# Mutating a minibinder against the Holliday junction resolvase RuvX

The target was the Holliday junction resolvase RuvX from Actinomycetes, possibly a single domain of it.

Target sequence: MSGFRRGVRLGIDVGKARVGVSRCDPDGMLAVPVETVPRSDSSIERIAELAREWEPLEFVVGLPVNMRGEETPATTDAREFAAQLGRRRGVPVRMVDERLST

Starting binder: SLMEEYNKILEALRNAKSSEELLKVLKENKKLRKKFPKLYKKILKYSFMNGLSAWRDAMANGAPKNFKGSPGSIYKLYKELQ

Predicted starting complex, target first:
Amino acid sequence: MSGFRRGVRLGIDVGKARVGVSRCDPDGMLAVPVETVPRSDSSIERIAELAREWEPLEFVVGLPVNMRGEETPATTDAREFAAQLGRRRGVPVRMVDERLST
Amino acid sequence: SLMEEYNKILEALRNAKSSEELLKVLKENKKLRKKFPKLYKKILKYSFMNGLSAWRDAMANGAPKNFKGSPGSIYKLYKELQ
Repeated sequence: MSGFRRGVRLGIDVGKARVGVSRCDPDGMLAVPVETVPRSDSSIERIAELAREWEPLEFVVGLPVNMRGEETPATTDAREFAAQLGRRRGVPVRMVDERLST
Repeated sequence: SLMEEYNKILEALRNAKSSEELLKVLKENKKLRKKFPKLYKKILKYSFMNGLSAWRDAMANGAPKNFKGSPGSIYKLYKELQ
């Protein structure tokens, strides 16, 4: 793939009770809330429905490490959620460090 | 009412498809941080998350001339919205 890929991305904020879904503009400048999805066995399917609507070029999953960059149980949970999401074909998953976003 | 203003802002943001349209909504609502701090914080968090991925694509693959998703651009927008 040559050059910068313009397109919507869906941001995924994994929590114990809820998963926050956001979408960005095609240039990746700004992102806004789309939906807060209840955390359940159906969460991945709901996110897939949103992906059919928005047609993102990738999912961006936040990696919640502590301020020292150390992994926590929340980090493990987010990685496992991203892995489940990534097993669905068609939309790549990328993880990003959340330390500068709070 | 404040609730009506909040819902109007949310609808405008949901309908905006480009960075220019999104930015226009934010500039028309310059006191967003003060009036709607939870929404403001979500926009910042989500913009950093999505922007970091876009920025890594730009660094790896060559940014277009009009690329505006850099971390520096996001910090500048944050300052403008205060």

Every structure and effect described here came from computational prediction, not measurement.

## 1. L23K and A54D

Binder L23, in helix 2, grazed target M29 and L30, while A54 in helix 3 rested against target F4. The variant underperformed the starting design in silico, leaving that as the incumbent. D54 formed a salt bridge with target R9 but also sat near the negative E58, and K23 leaned on target M29. Charge repulsion may have outweighed the new bridge, though neither mutation was tested alone.

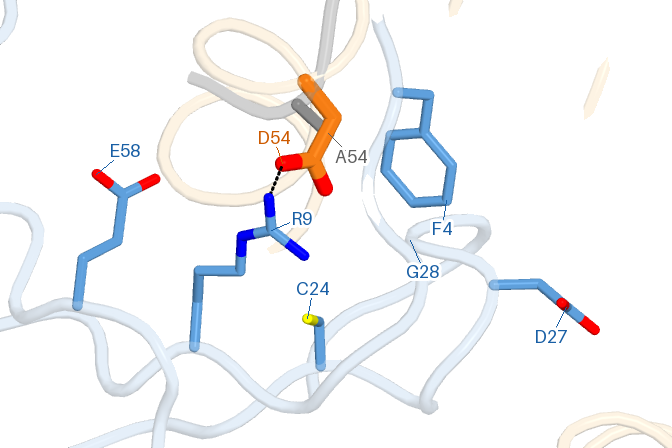
A54D, with the old side chain in gray, the new one in orange and target residues including F4, R9 and E58 in blue. Each close-up shows one of several predicted models, with close polar atoms joined by dashes; the text follows the consensus of the predictions, so the two can differ.

## 2. S18H and N61G

Binder loop residue S18 brushed target D25 and P26, and N61 in helix 3 shared a backbone hydrogen bond with target G3. In silico, the pair roughly matched the incumbent and was not kept. H18 stayed peripheral and G61 lost the bond, which was therefore probably dispensable.

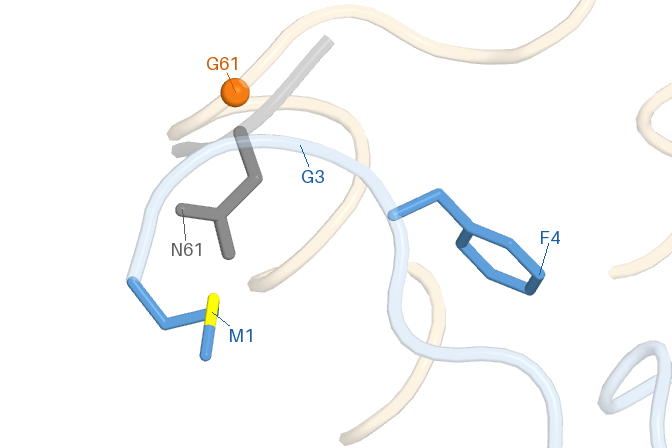
N61G beside target M1, G3 and F4.

## 3. S53Y and G69M

In binder helix 3, S53 hydrogen-bonded to target E58 and R94 and touched V60; loop residue G69 skimmed target D27 through M29. This combination underperformed in silico. Y53 still bonded to both partners and also reached target R9 and V96, while M69 met target M29. The added contacts did not explain the loss, although the ring may have been too bulky.

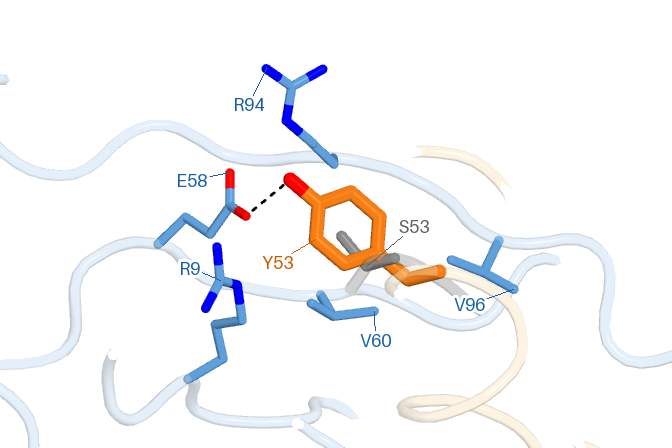
S53Y among target R9, E58, V60, R94 and V96.

## 4. A63G

A63, in a binder loop, had only glancing contact with target F4. The computed result was about level, so the incumbent stayed. G63 had no lasting target contact, suggesting that the missing methyl group had contributed little.

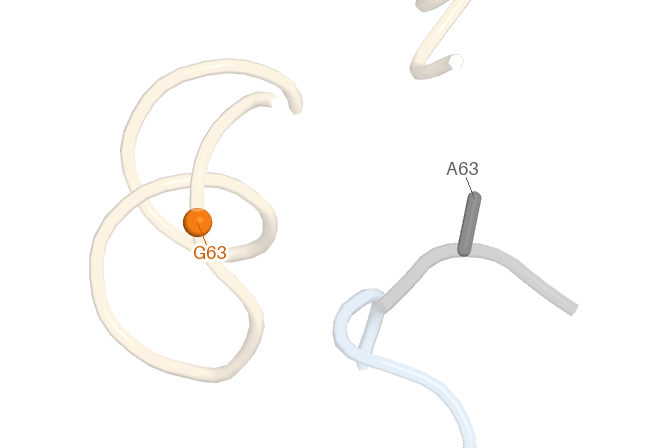
A63G, with the old binder laid onto the new pose and no target residue near enough to draw.

## 5. L13V and A63G

Binder L13, in helix 1, lay against target V32 and bonded through its backbone to target R23; A63 sat at the fringe of target F4. Together the mutations underperformed in silico. V13 preserved both interactions, but binder S53 lost its backbone bond to target R94 and binder K45 left target S101. Since A63G alone had been neutral, the shorter valine or the combination was the likely cause.

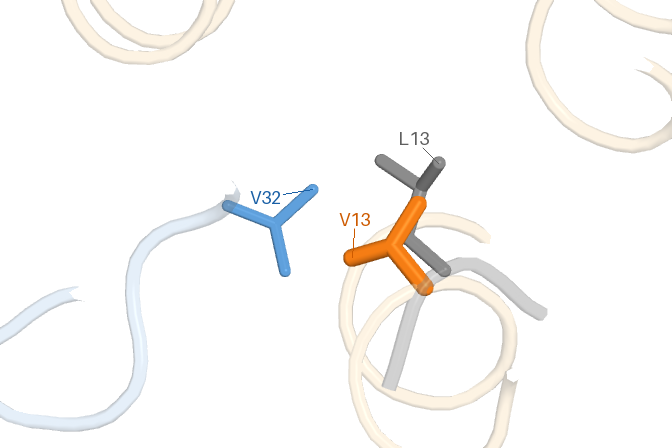
L13V next to target V32.

## 6. I43M and K68F

I43 in binder helix 3 grazed target A31 and P33, and loop residue K68 rested on target M29. The variant performed much like the incumbent in silico and was set aside. M43 remained marginal and F68 still lay on M29, so neither apparently found anything new to grip.

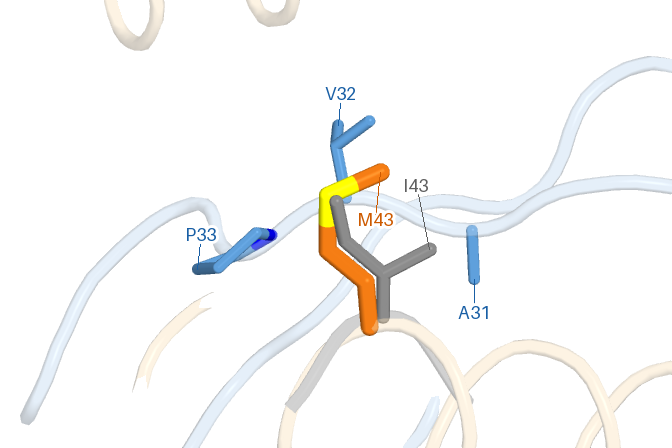
I43M near target A31, V32 and P33.

## 7. K17A and I74T

Binder loop residue K17 lightly touched target R23, D25, P26 and W54, while I74 in helix 4 just reached target M29. The prediction was essentially unchanged, and neither mutation was retained. T74 hydrogen-bonded to the backbone of M29 and A17 made only faint contacts. The new bond may merely have repaid the cost of taking a hydroxyl out of water.

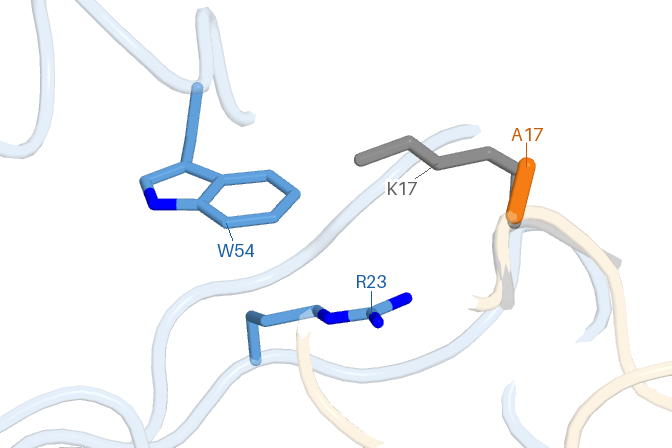
K17A with target R23 and W54.

## 8. Y78F

Y78, in binder helix 4, had no consistent contact with the target. Removing its hydroxyl gave a variant that outperformed the incumbent in silico and replaced it. F78 settled against target L30, while binder L77, L52 and K17 gained contacts with target M29, V96 and W54, respectively. A fully nonpolar ring probably suited the hydrophobic cluster around L30 better.

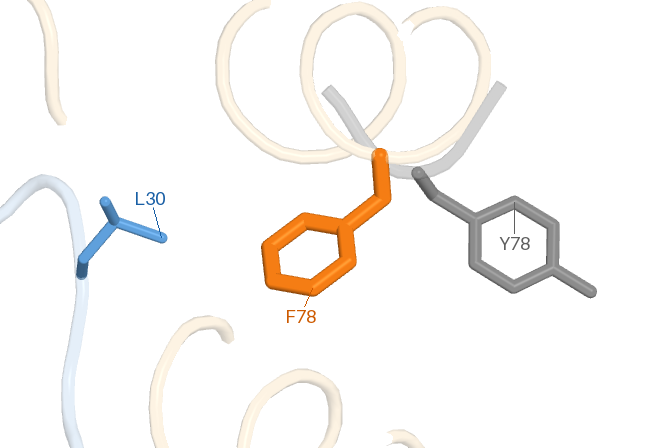
Y78F beside target L30.

## 9. K42Q and N50F

In binder helix 3, K42 lay on target P33, and N50 hydrogen-bonded to target S22 while touching C24 and A31. The double mutant underperformed in silico. F50 contacted many target residues, including R9, G11 and V60, but gave up the hydrogen bond, and Q42 drew back from P33. The ring may have crowded a partly polar site, though K42Q could also have contributed.

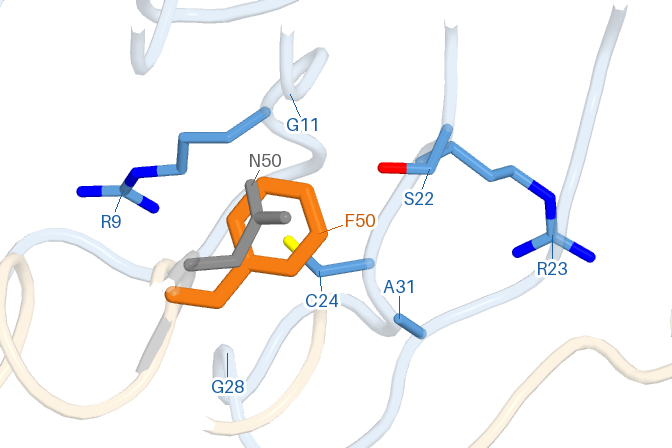
N50F among target residues including G11, S22, C24 and A31.

## 10. L44I

Binder L44, in helix 3, made no stable target contact. In silico, the isoleucine variant outperformed the incumbent, and L44I was carried forward with Y78F. I44 also stayed off the target, but binder N50 gained a hydrogen bond to the backbone of target G11. Any benefit was presumably indirect, perhaps through the seating of helix 3.

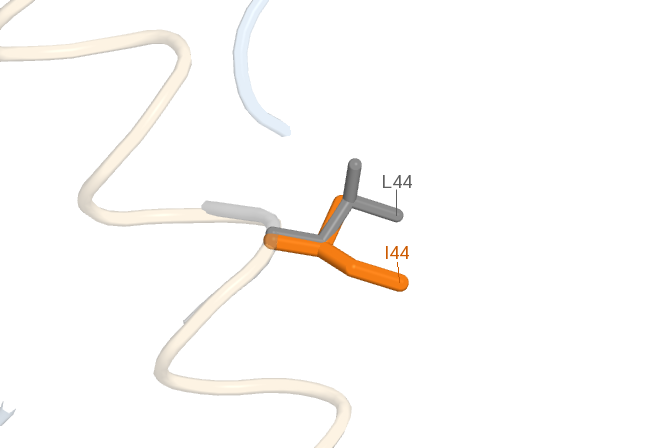
L44I, with no target residue close enough to draw.

## 11. L77P

L77 in binder helix 4 covered target M29 and L30. The proline variant underperformed by a wide margin in silico. P77 held neither contact. Proline lacks the backbone NH that a helix needs, so it probably distorted helix 4 as well as removing hydrophobic cover.

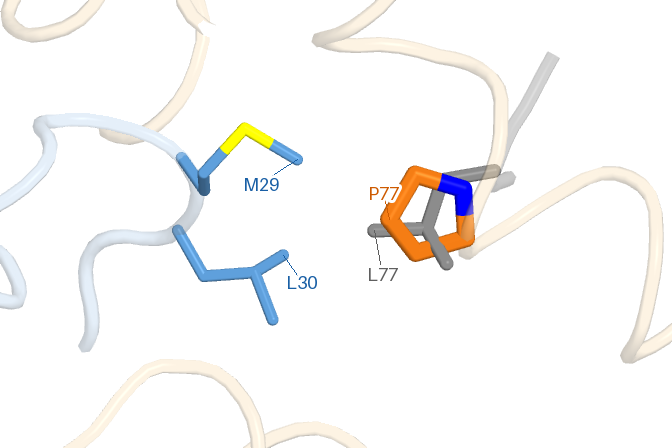
L77P with target M29 and L30.

## 12. F67Y

Binder loop residue F67 sat against target F4. The mutation made no clear difference in silico and was not adopted. Y67 kept the same contact, suggesting that the ring did the work and the hydroxyl was tolerated.

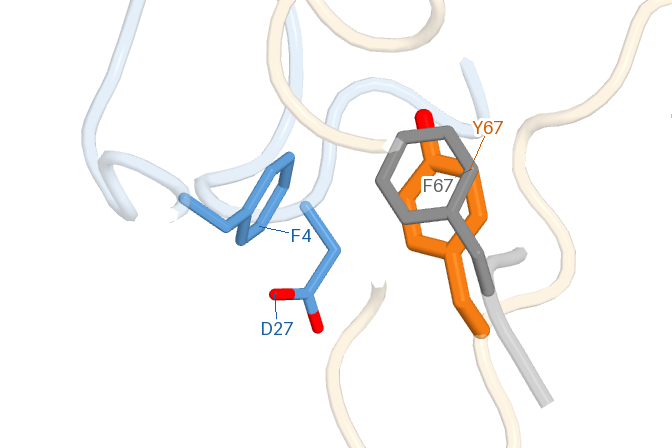
F67Y near target F4 and D27.

## 13. L39F

L39, in binder helix 3, leaned on target P33. This variant came out about even in silico, leaving the incumbent in place. F39 also met P33, and the larger hydrophobic group seemed to offer nothing beyond leucine.

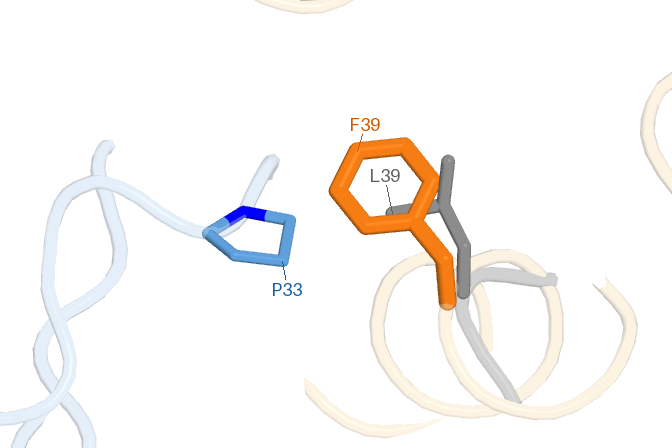
L39F beside target P33.

## 14. S53V

Binder S53 touched target V60, hydrogen-bonded to target E58 and used its backbone to bond to target R94. With valine there, the design underperformed in silico. V53 contacted V60 and R94 but made neither bond, and binder M49 came off target V96. A branched side chain was plausibly awkward at this close approach, and valine is also a poor helix former.

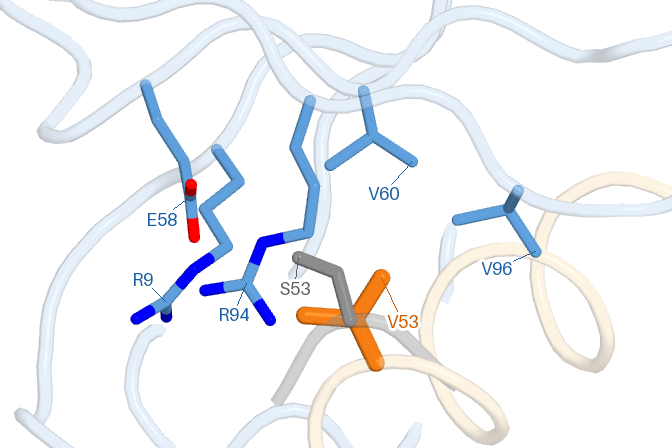
S53V among target R9, E58, V60, R94 and V96.

## 15. A63G and F67Y

In the incumbent's loop, A63 had no persistent target contact and F67 rested on target F4. Although each mutation had been neutral separately, the pair underperformed in silico. Y67 stayed on F4 and G63 brushed target G3 and F4, while binder N50 lost its bonds to target G11 and S22. A looser loop might have shifted helix 3, but the local contacts offered no explanation, and A63G had been tested alone only on the starting design.

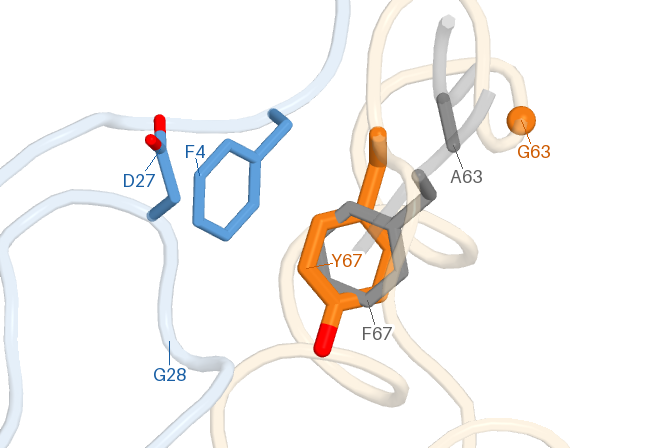
F67Y and A63G with target F4, D27 and G28.

## 16. S53A and R56E

Binder S53 bonded to target E58 and R94. One helical turn along, R56 bonded to the backbone of target M95 and lay against target R94, another positive residue. The variant outperformed the incumbent in silico, and both mutations were kept. E56 formed a salt bridge with R94, while A53 retained the contact with target V60 without serine's bonds. Binder K45 also gained a bridge to target E98. Turning repulsion into attraction was a likely reason, but small, helix-favoring alanine may have helped too, and the two were not separated.

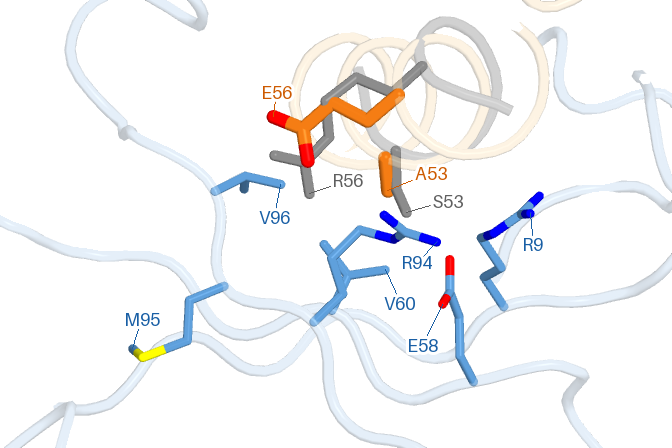
S53A and R56E with target residues including E58, V60, R94 and M95.

## 17. L22H and Y46N

L22 in binder helix 2 nestled against target D25, L30 and V32. Y46 in helix 3 hydrogen-bonded to target D13 and spanned S22, A31 and P33. In silico, these replacements underperformed. H22 bonded to D25 but lost V32, and N46 reached only S22 and A31. Both gave up nonpolar contact, so either could have been responsible.

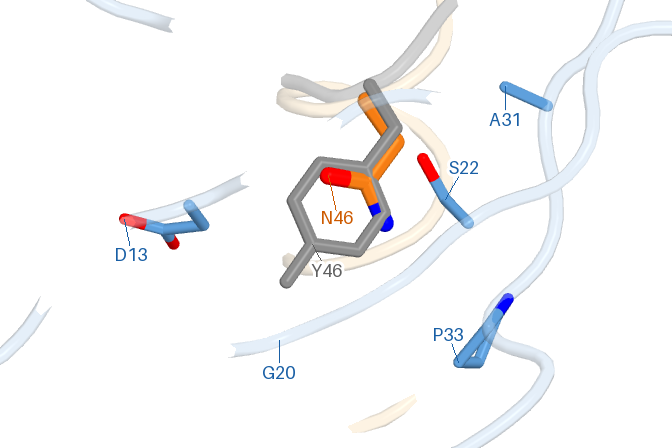
Y46N with target D13, G20, S22, A31 and P33.

## 18. L22W

Here binder L22, on target D25, L30 and V32, was mutated alone. The variant underperformed severely in silico. W22 kept those neighbors and added target R23, C24 and A31, while binder K68 lost its salt bridge to target D27. The indole was probably too large for a site that leucine already filled.

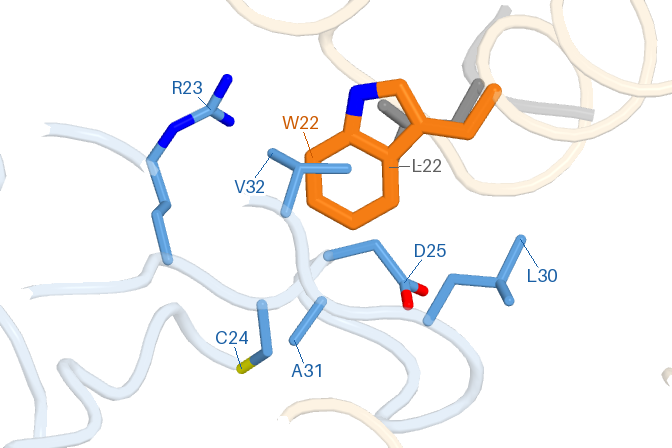
W22 replacing L22 (L22W) among target R23, C24, D25, L30, A31 and V32.

## The best design and what RuvX wants

The best design came from variant 16 and carried L44I, S53A, R56E and Y78F. It far outperformed the start in silico, with a confidently predicted interface.

Final binder: SLMEEYNKILEALRNAKSSEELLKVLKENKKLRKKFPKLYKKIIKYSFMNGLAAWEDAMANGAPKNFKGSPGSIYKLFKELQ

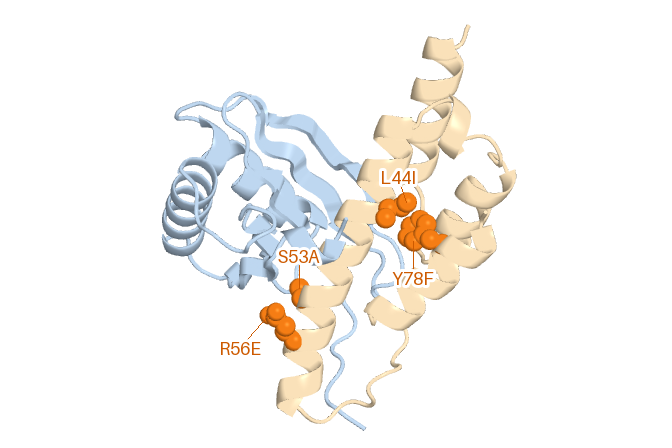
The final complex, with the target in pale blue, the binder in pale orange and the mutated side chains as orange spheres.

The predictions favored hydrophobic cover over target M29, L30 and V32, supplied by binder L13, L22, L26, I74, L77 and F78. Helix 3 carried much of the rest: aromatic Y46 reaching target D13 and P33, compact polar N50 by target C24, and a small residue at 53 facing target V60. Isoleucine was preferred at binder position 44, away from the contact surface. Charges were complementary, with binder K45 meeting target D13 and E98, E56 meeting target R94, and D57 meeting target R5, R9 and R94. An aromatic ring at binder 67 covered target F4.

The predictions argued most clearly against proline at binder position 77, tryptophan at 22 and valine at 53. Paired mutations also cast doubt on large rings at 50 or 53, an acid at 54, and shorter side chains at 13 or 46. Overall, they favored side chains matched to their site in size and charge over ones that simply touched more of the target.